# Editing a nanobody against a DUF806 family protein

The starting design is a 119-residue nanobody with no reliably predicted position on its target, a DUF806 family protein from Lactobacillaceae. Every structure here is computed, and every verdict on binding comes from those modelled interfaces rather than from measurement.

Target sequence: MKISIIELIGNQLSKLFPTVPIYRENQREGFKEPSFFVEKITSKIQPGMFDIQLRKYSYQIIYFPDPQQPKTDMEIVEETLLDSFVDLIDFATIRNREFNQSEDNTLQFTFEVWIRVHKFDSTIKQQRIDIKEEY

Starting nanobody: DVQLVESGGGLVQAGGSLRLSCAASGFTLSDYHMYWGRQAPGKGREWVSGINADGSITAYASSVKGRFTISRDNAKNTLYLQMNNLKPEDTALYYCAKNDFSKFLKVYWGQGTQVTVSS

Here is the predicted structure of the unmutated complex.
Amino acid sequence: MKISIIELIGNQLSKLFPTVPIYRENQREGFKEPSFFVEKITSKIQPGMFDIQLRKYSYQIIYFPDPQQPKTDMEIVEETLLDSFVDLIDFATIRNREFNQSEDNTLQFTFEVWIRVHKFDSTIKQQRIDIKEEY
Amino acid sequence: DVQLVESGGGLVQAGGSLRLSCAASGFTLSDYHMYWGRQAPGKGREWVSGINADGSITAYASSVKGRFTISRDNAKNTLYLQMNNLKPEDTALYYCAKNDFSKFLKVYWGQGTQVTVSS
């Protein structure tokens, strides 16, 4: 079965926050607070050497905090993500992690997943990518 | 098919107690994190409590913390919510829910059981 990056994100969030529901894309109306919403933002292609293509996918995780203590809750969640959400375990390092707290009392966490794809092999293959990896 | 059937609701006086049950079928309860939610008339769905797969971690909405206790009996495939010191503002349709991360992050919930707390 093909593994989806968004499902990997959801699994990893559920391990860190096992009591908080997690949604994707217009899945449905449900519990709003507390909850996570996960969505893919962009896909970027960077040509590489030797039939290798580098794909950079941006994802966003939006946290809707406990309405009773939203700022405290968001600070705790942000610190947990900073410390523990540094890769997609056994799949890829995540990069360019950025946190923003909005005026609407939401925590927005944006990051990239970089995947190397062999151009003549339509199967996406992913290994951990070191920061010094060559094209 | 995934089914969640809630029971144990009813009419109770303020200060009273009720124990809600959620019977699960079509999946093994011990593989999933589970939640209780409620919906009062004219309001959106409110998260009440959650519990992880083996029951070692629980969490509660601040409005019910100290009064409600979530638990699970994985051998009976059943989730529970013990509700003590009930207040009129606890009046709502109560339902259990399941997040399935291997199936496109789907959320399943039951039809609910009504809890009515009189003054």
């Amino acid at each position: 079965m093909k593994i989806s990056i968004i499902e990997l994100i959801g699994n990893q969030l559920s391990k860190l926050f096992p009591t908080v529901p997690i949604y994707r894309e217009n899945q449905r109306e449900g519990f709003k607070e507390p909850s996570f919403f996960v969505e893919k933002i962009t896909s970027k292609i960077q040509p590489g050497m030797f039939d290798i293509q580098l794909r950079k996918y941006s994802y966003q995780i939006i946290y809707f905090p406990d309405p009773q203590q939203p700022k405290t809750d968001m600070e705790i969640v942000e610190e947990t993500l900073l410390d523990s959400f540094v890769d997609l375990i056994d799949f890829a390092t995540i990069r360019n992690r950025e946190f923003n707290q909005s005026e609407d009392n939401t925590l927005q966490f944006t990051f990239e997943v970089w995947i190397r794809v062999h151009k003549f092999d339509s199967t996406i293959k992913q290994q951990r990518i070191d920061i010094k990896e060559e094209y | 098919d995934v089914q969640l059937v809630e029971s144990g609701g009813g009419l109770v006086q303020a200060g009273g107690s009720l124990r809600l049950s959620c019977a699960a079928s079509g999946f093994t309860l011990s593989d999933y994190h589970m939640y209780w939610g409620r919906q009062a008339p004219g309001k959106g769905r409110e998260w009440v409590s959650g519990i992880n797969a083996d029951g070692s971690i629980t969490a509660y909405a601040s409005s019910v913390k100290g009064r409600f206790t979530i638990s699970r009996d994985n051998a009976k495939n059943t989730l529970y919510l013990q509700m003590n010191n009930l207040k009129p503002e606890d009046t709502a349709l109560y339902y259990c829910a399941k997040n399935d991360f291997s199936k496109f992050l789907k959320v399943y919930w039951g039809q609910g059981t009504q809890v009515t707390v009189s003054s």

Residues are numbered sequentially along each chain, not by an antibody scheme. Each trial makes an edit to the best design so far and is judged against that design.

1. What does I57P do in the nanobody's CDR2 loop? Predicted affinity falls. Proline restricts the backbone and removes its amide hydrogen, which may not suit this stretch. Neither version has a dependable placement on the target, however, so contacts cannot explain the result. I57 stays.

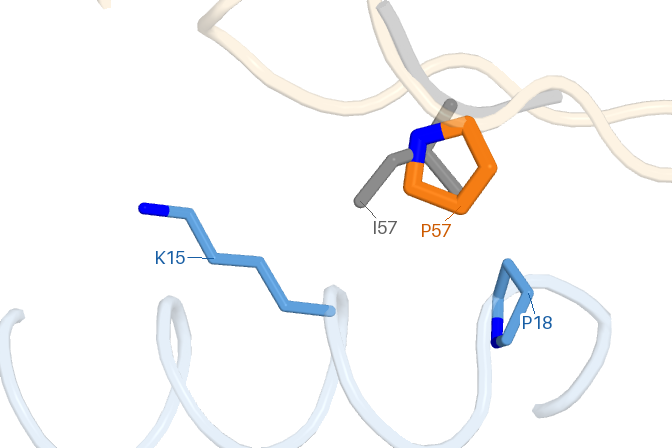
I57P near target K15 and P18, with the old binder overlaid on the new pose, the old side chain in gray, the new one in orange and target residues in blue. In every panel, a dashed line is a polar contact in that particular model; the text counts only contacts that most of the models share.

2. How does L105I fare in CDR3? It lowers predicted affinity. Isoleucine matches leucine in size and is similarly hydrophobic, but it branches closer to the backbone. The docking is uncertain with either residue, leaving no interface in which to judge that change of shape. The starting design remains the best design so far.

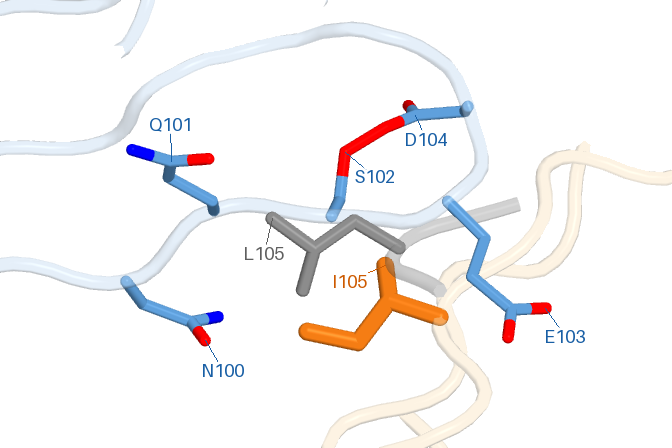
L105I with target N100, Q101, S102, E103 and D104, the old binder overlaid on the new pose.

3. What happens with N52S in CDR2? Predicted affinity rises, and the edit is carried forward. The nanobody now takes up a credible position, with its S52 resting against P18 in a target loop. Serine is still polar but shorter than asparagine, so it may let CDR2 settle closer to the proline ring. That is an inference, since there are no trustworthy N52 contacts to compare.

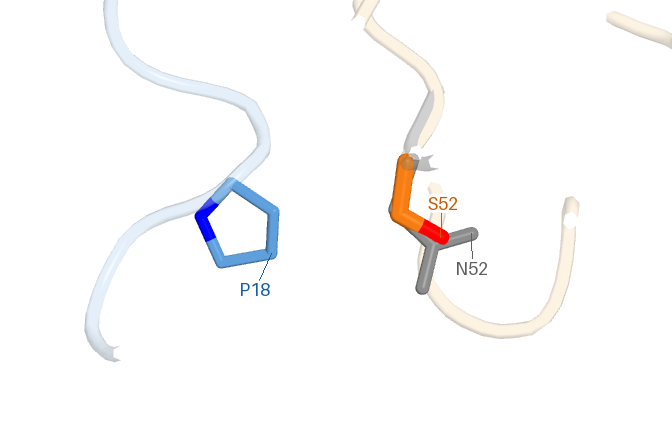
N52S beside target P18.

4. How does the design respond to N99D in CDR3? Predicted affinity falls sharply. The binder's N99 forms a hydrogen bond with the backbone of I22, in a target strand, whereas the aspartate variant cannot be placed with confidence. Aspartate has nearly the same shape, but it brings a negative charge and lacks asparagine's side-chain hydrogen bond donor. Either difference could be costly against the target's backbone. N99 is retained.

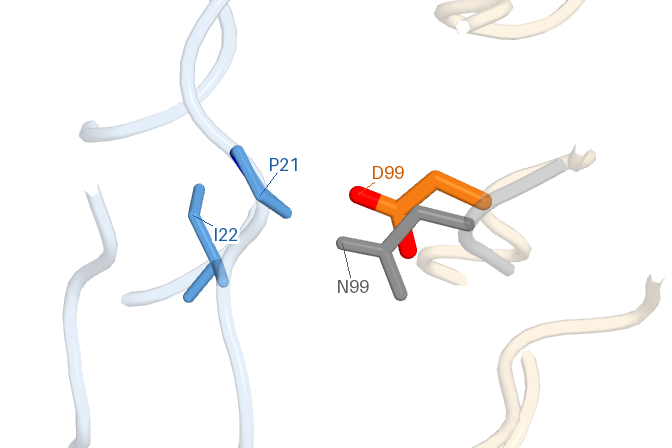
N99D with target P21 and I22, the variant superimposed on the earlier design's pose.

5. What comes of F104G, also in CDR3? A rise in predicted affinity makes this the best design so far. The large phenylalanine only grazes target E7, R24 and Q27, while the glycine makes a backbone hydrogen bond to E7 on the target helix. New packing appears elsewhere too: binder S62 meets target Q68, binder N99 meets target I22, and binder L105 meets target I6. Removing a bulky, little-used ring and freeing the backbone probably lets the loop seat more closely.

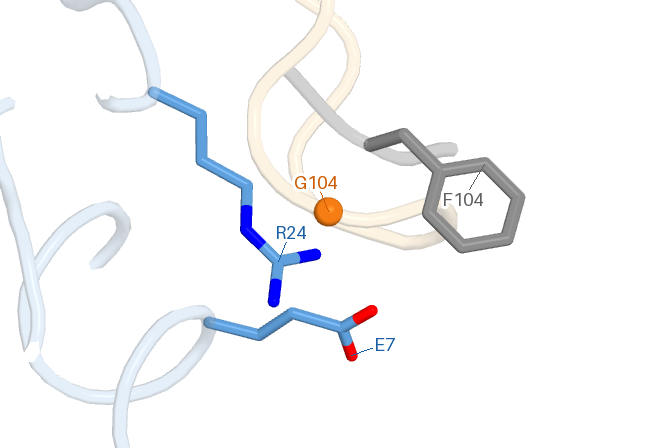
F104G alongside target E7 and R24.

6. What is the effect of T58V in CDR2? Predicted affinity falls a long way. Both residues make only glancing contact with target T19, so the contacts do not account for the drop. Valine replaces threonine's hydroxyl with a methyl group, and that hydroxyl may matter for the nanobody's own shape or its contact with water. The design keeps T58.

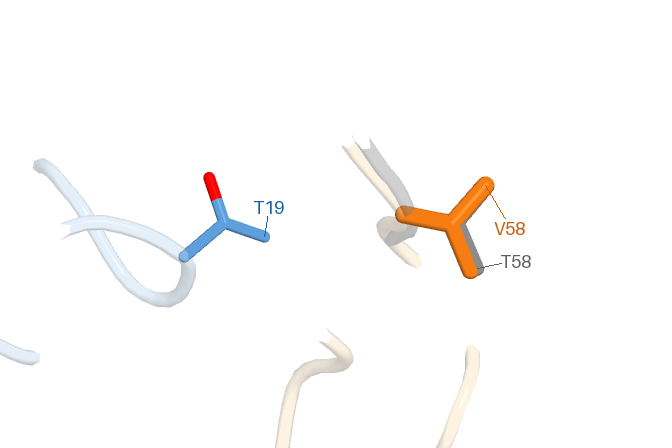
T58V next to target T19.

7. Where does V107Q in CDR3 lead? It leads to a fall in predicted affinity. The valine lies against target Y23 and makes a backbone hydrogen bond to target Q27. Glutamine still touches Y23, but the hydrogen bond disappears, as does the packing of binder N99 against target I22. A longer, polar side chain may nudge CDR3 out of the position that a compact hydrophobic one supports. V107 remains.

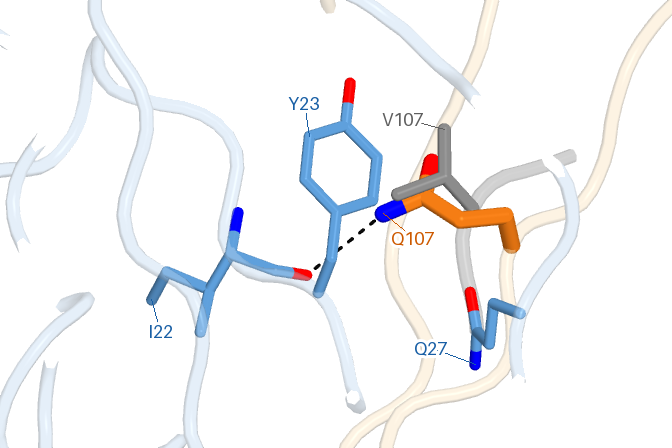
V107Q among target I22, Y23 and Q27.

8. What follows from G50N in CDR2? Predicted affinity drops steeply. The glycine just brushes target T19, and with asparagine the model no longer settles on a reliable arrangement. Light contact does not necessarily mean spare room: a side chain here may crowd the target loop or neighboring nanobody residues. The edit is set aside.

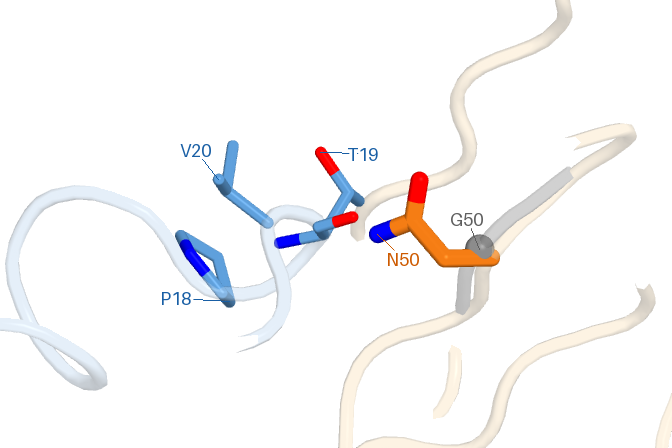
G50N near target P18, T19 and V20, the variant overlaid on the earlier design's pose.

9. How does S102I play out in CDR3? Here predicted affinity falls. Isoleucine, like serine, only skims target E7, so its extra hydrophobic bulk finds no new partner. Meanwhile binder N99 loses its packing against target I22, and binder L105 loses its packing against target I6 and V38. The cost seems to arise from disturbing the rest of the loop, and S102 is kept.

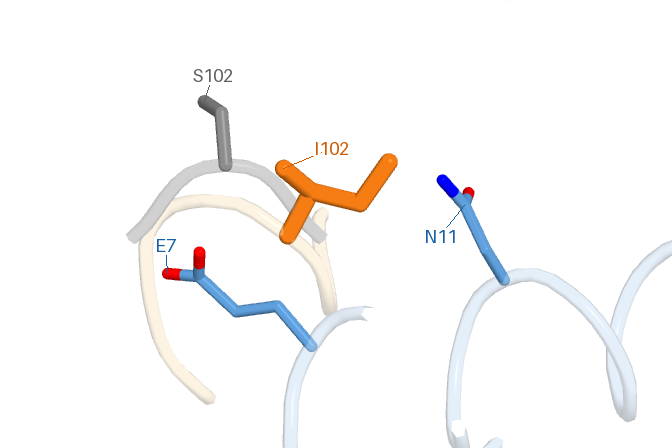
S102I with target E7 and N11.

10. What does Y35R bring to CDR1? It brings a large fall in predicted affinity. The tyrosine nestles against target T19, V20, P21 and F31, a mostly nonpolar patch of loop residues. With arginine, the nanobody's placement becomes uncertain. A flexible, charged side chain is probably a poor substitute for a flat aromatic ring on such a surface. Y35 stays.

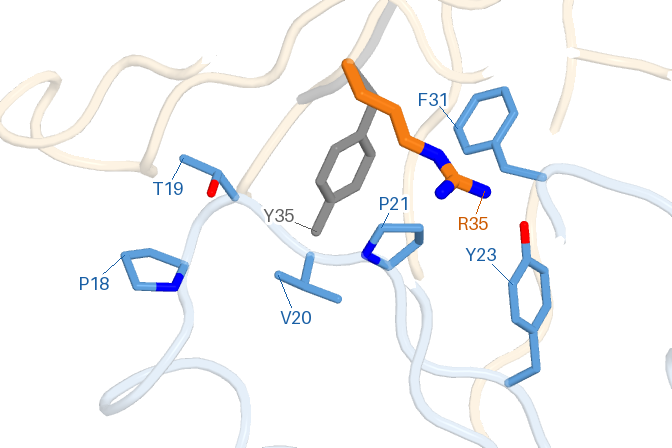
Y35R with target P18, T19, V20, P21, Y23 and F31, the variant superimposed on the earlier design's pose.

11. What about N99P in CDR3? Predicted affinity falls heavily. In the best design so far, N99 both packs against target I22 and hydrogen bonds to its backbone, while the proline variant has no convincing docked position. Proline's side chain cannot make that bond, and its ring may also distort CDR3. The asparagine is kept.

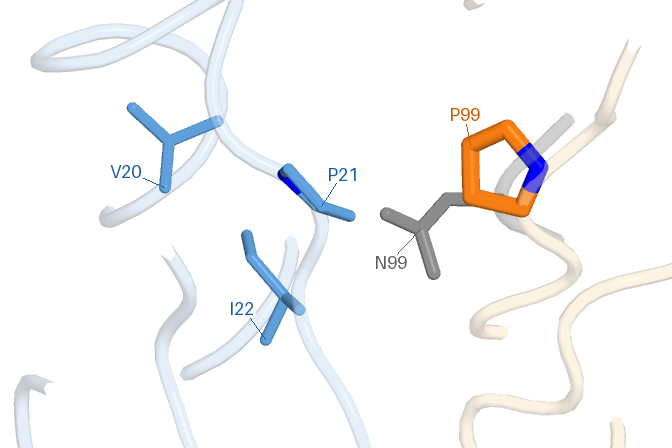
N99P near target V20, P21 and I22, the variant overlaid on the earlier design's pose.

12. What does L105I do with N52S and F104G in place? This time predicted affinity rises, and the edit is carried forward. Leucine touches target I6, G10, R24 and V38, where helix and strands meet. Isoleucine keeps those partners and adds I22 and Y23, suggesting that its branching fits the site more fully. Binder Y35 also gains a hydrogen bond to the backbone of target P18, and the backbone of binder framework residue R45 bonds to that of target K32. The contrast with trial 2 suggests that isoleucine's shape helps only once the loop is seated.

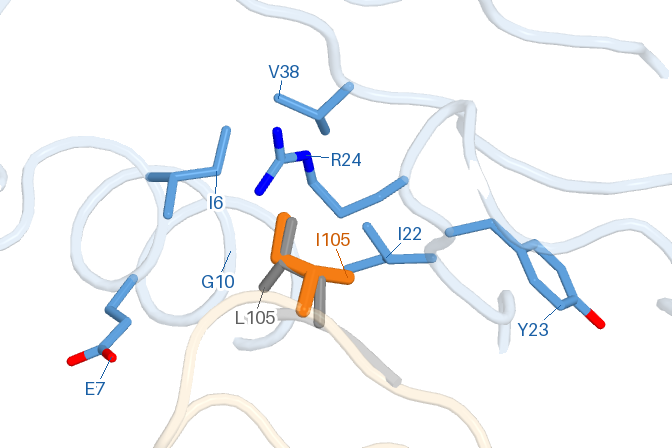
L105I among target I6, E7, G10, I22, Y23, R24 and V38.

13. How does H33N in CDR1 turn out? It raises predicted affinity and joins the best design so far. Histidine sits against target S14 and P18 and hydrogen bonds to the backbone of S14. Asparagine gives up the S14 packing but bonds to the backbones of both residues, still touching P18. Nearby, the hydrogen bond from binder Y35 moves from the backbone of target P18 to that of V20, and the bond between binder R45 and target K32 is lost. The smaller amide appears to match the exposed target backbone well enough to outweigh the losses.

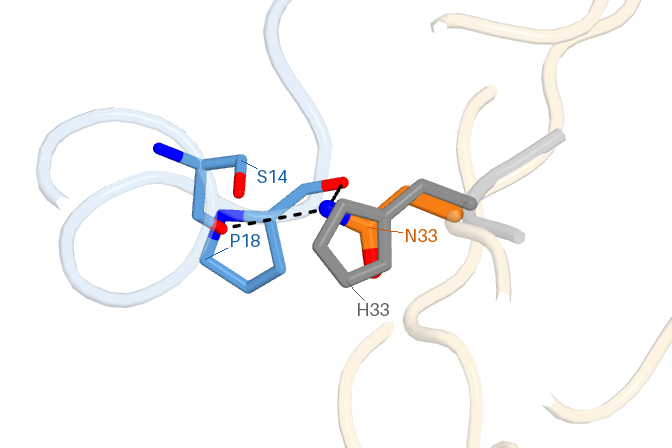
H33N beside target S14 and P18.

14. What results from N99L in CDR3? Predicted affinity falls by a wide margin, so N99 remains. Leucine is close to asparagine in size, but its side chain cannot hydrogen bond to the backbone of target I22, and the modelled complex becomes unreliable. Aspartate, proline and leucine all lack a side-chain donor, and all fare much worse here. That points to asparagine's amide as the important feature.

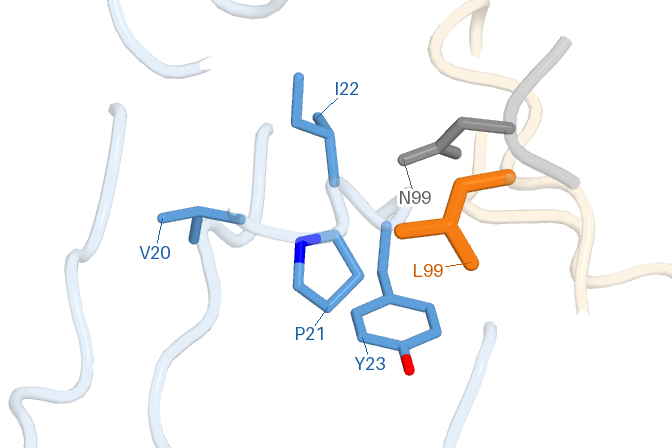
N99L with target V20, P21, I22 and Y23, the variant superimposed on the earlier design's pose.

15. How does I57T in CDR2 compare? Predicted affinity holds about level. Both isoleucine and threonine lean on target P18, and both branch next to the backbone, which may be enough to preserve the contact despite the change in polarity. Proline, tried on the starting design, constrains the backbone in a way that neither does. With no clear gain, I57 stays.

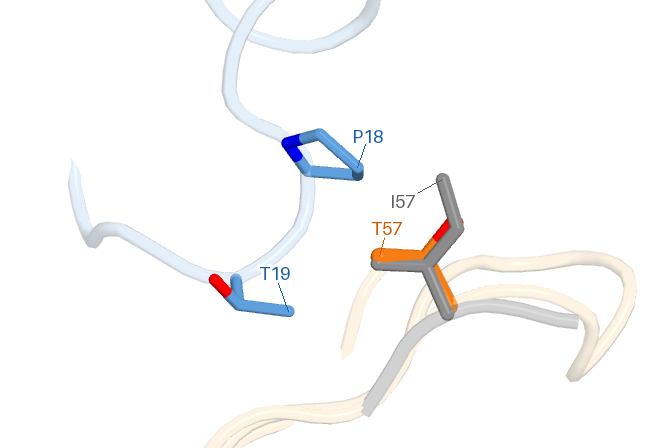
I57T next to target P18 and T19.

The best design overall is the one from trial 13, which carries H33N, N52S, F104G and L105I. Its predicted affinity is far above that of the start, and its interface is modelled with confidence.

Final nanobody: DVQLVESGGGLVQAGGSLRLSCAASGFTLSDYNMYWGRQAPGKGREWVSGISADGSITAYASSVKGRFTISRDNAKNTLYLQMNNLKPEDTALYYCAKNDFSKGIKVYWGQGTQVTVSS

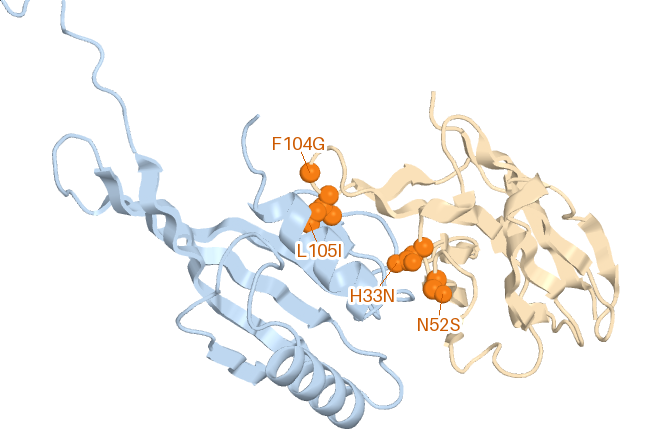
The whole final complex, with the target in pale blue, the binder in pale orange and the side chains that differ from the start as orange spheres.

So what does this target want from a binder? The predictions favor hydrogen bonds to its exposed backbone between S14 and I22. Binder N33 reaches target S14 and P18, binder W47 reaches target T19, binder Y35 reaches target V20, and binder N99 reaches target I22. Of the residues tried, asparagine is preferred at both 33 and 99.

They also favor aromatic and hydrophobic packing around those bonds. Binder Y35 and framework W47 cover target P21 and F31, with binder Y95 and A97 joining in on F31. Binder V107 and W109 lie against target Y23, while a small serine at binder position 52 and either isoleucine or threonine at 57 meet target P18. Along the target helix, binder F101 covers G10, N11 and S14, and the backbones of binder K103 and G104 bond to target E7. In that setting, isoleucine at 105 fits between helix and strands. The roles of the framework residues, A97, F101 and K103 rest on the modelled structure alone, since no trial changes them.

On the binder, the predictions argue against removing the amide at 99, replacing the ring at 35 with arginine, or putting bulkier residues at 50, 102 and 104. They also disfavor proline at 57, valine at 58 and glutamine at 107. Even positions that hardly reach the target, such as 50 and 58, can matter greatly to predicted affinity.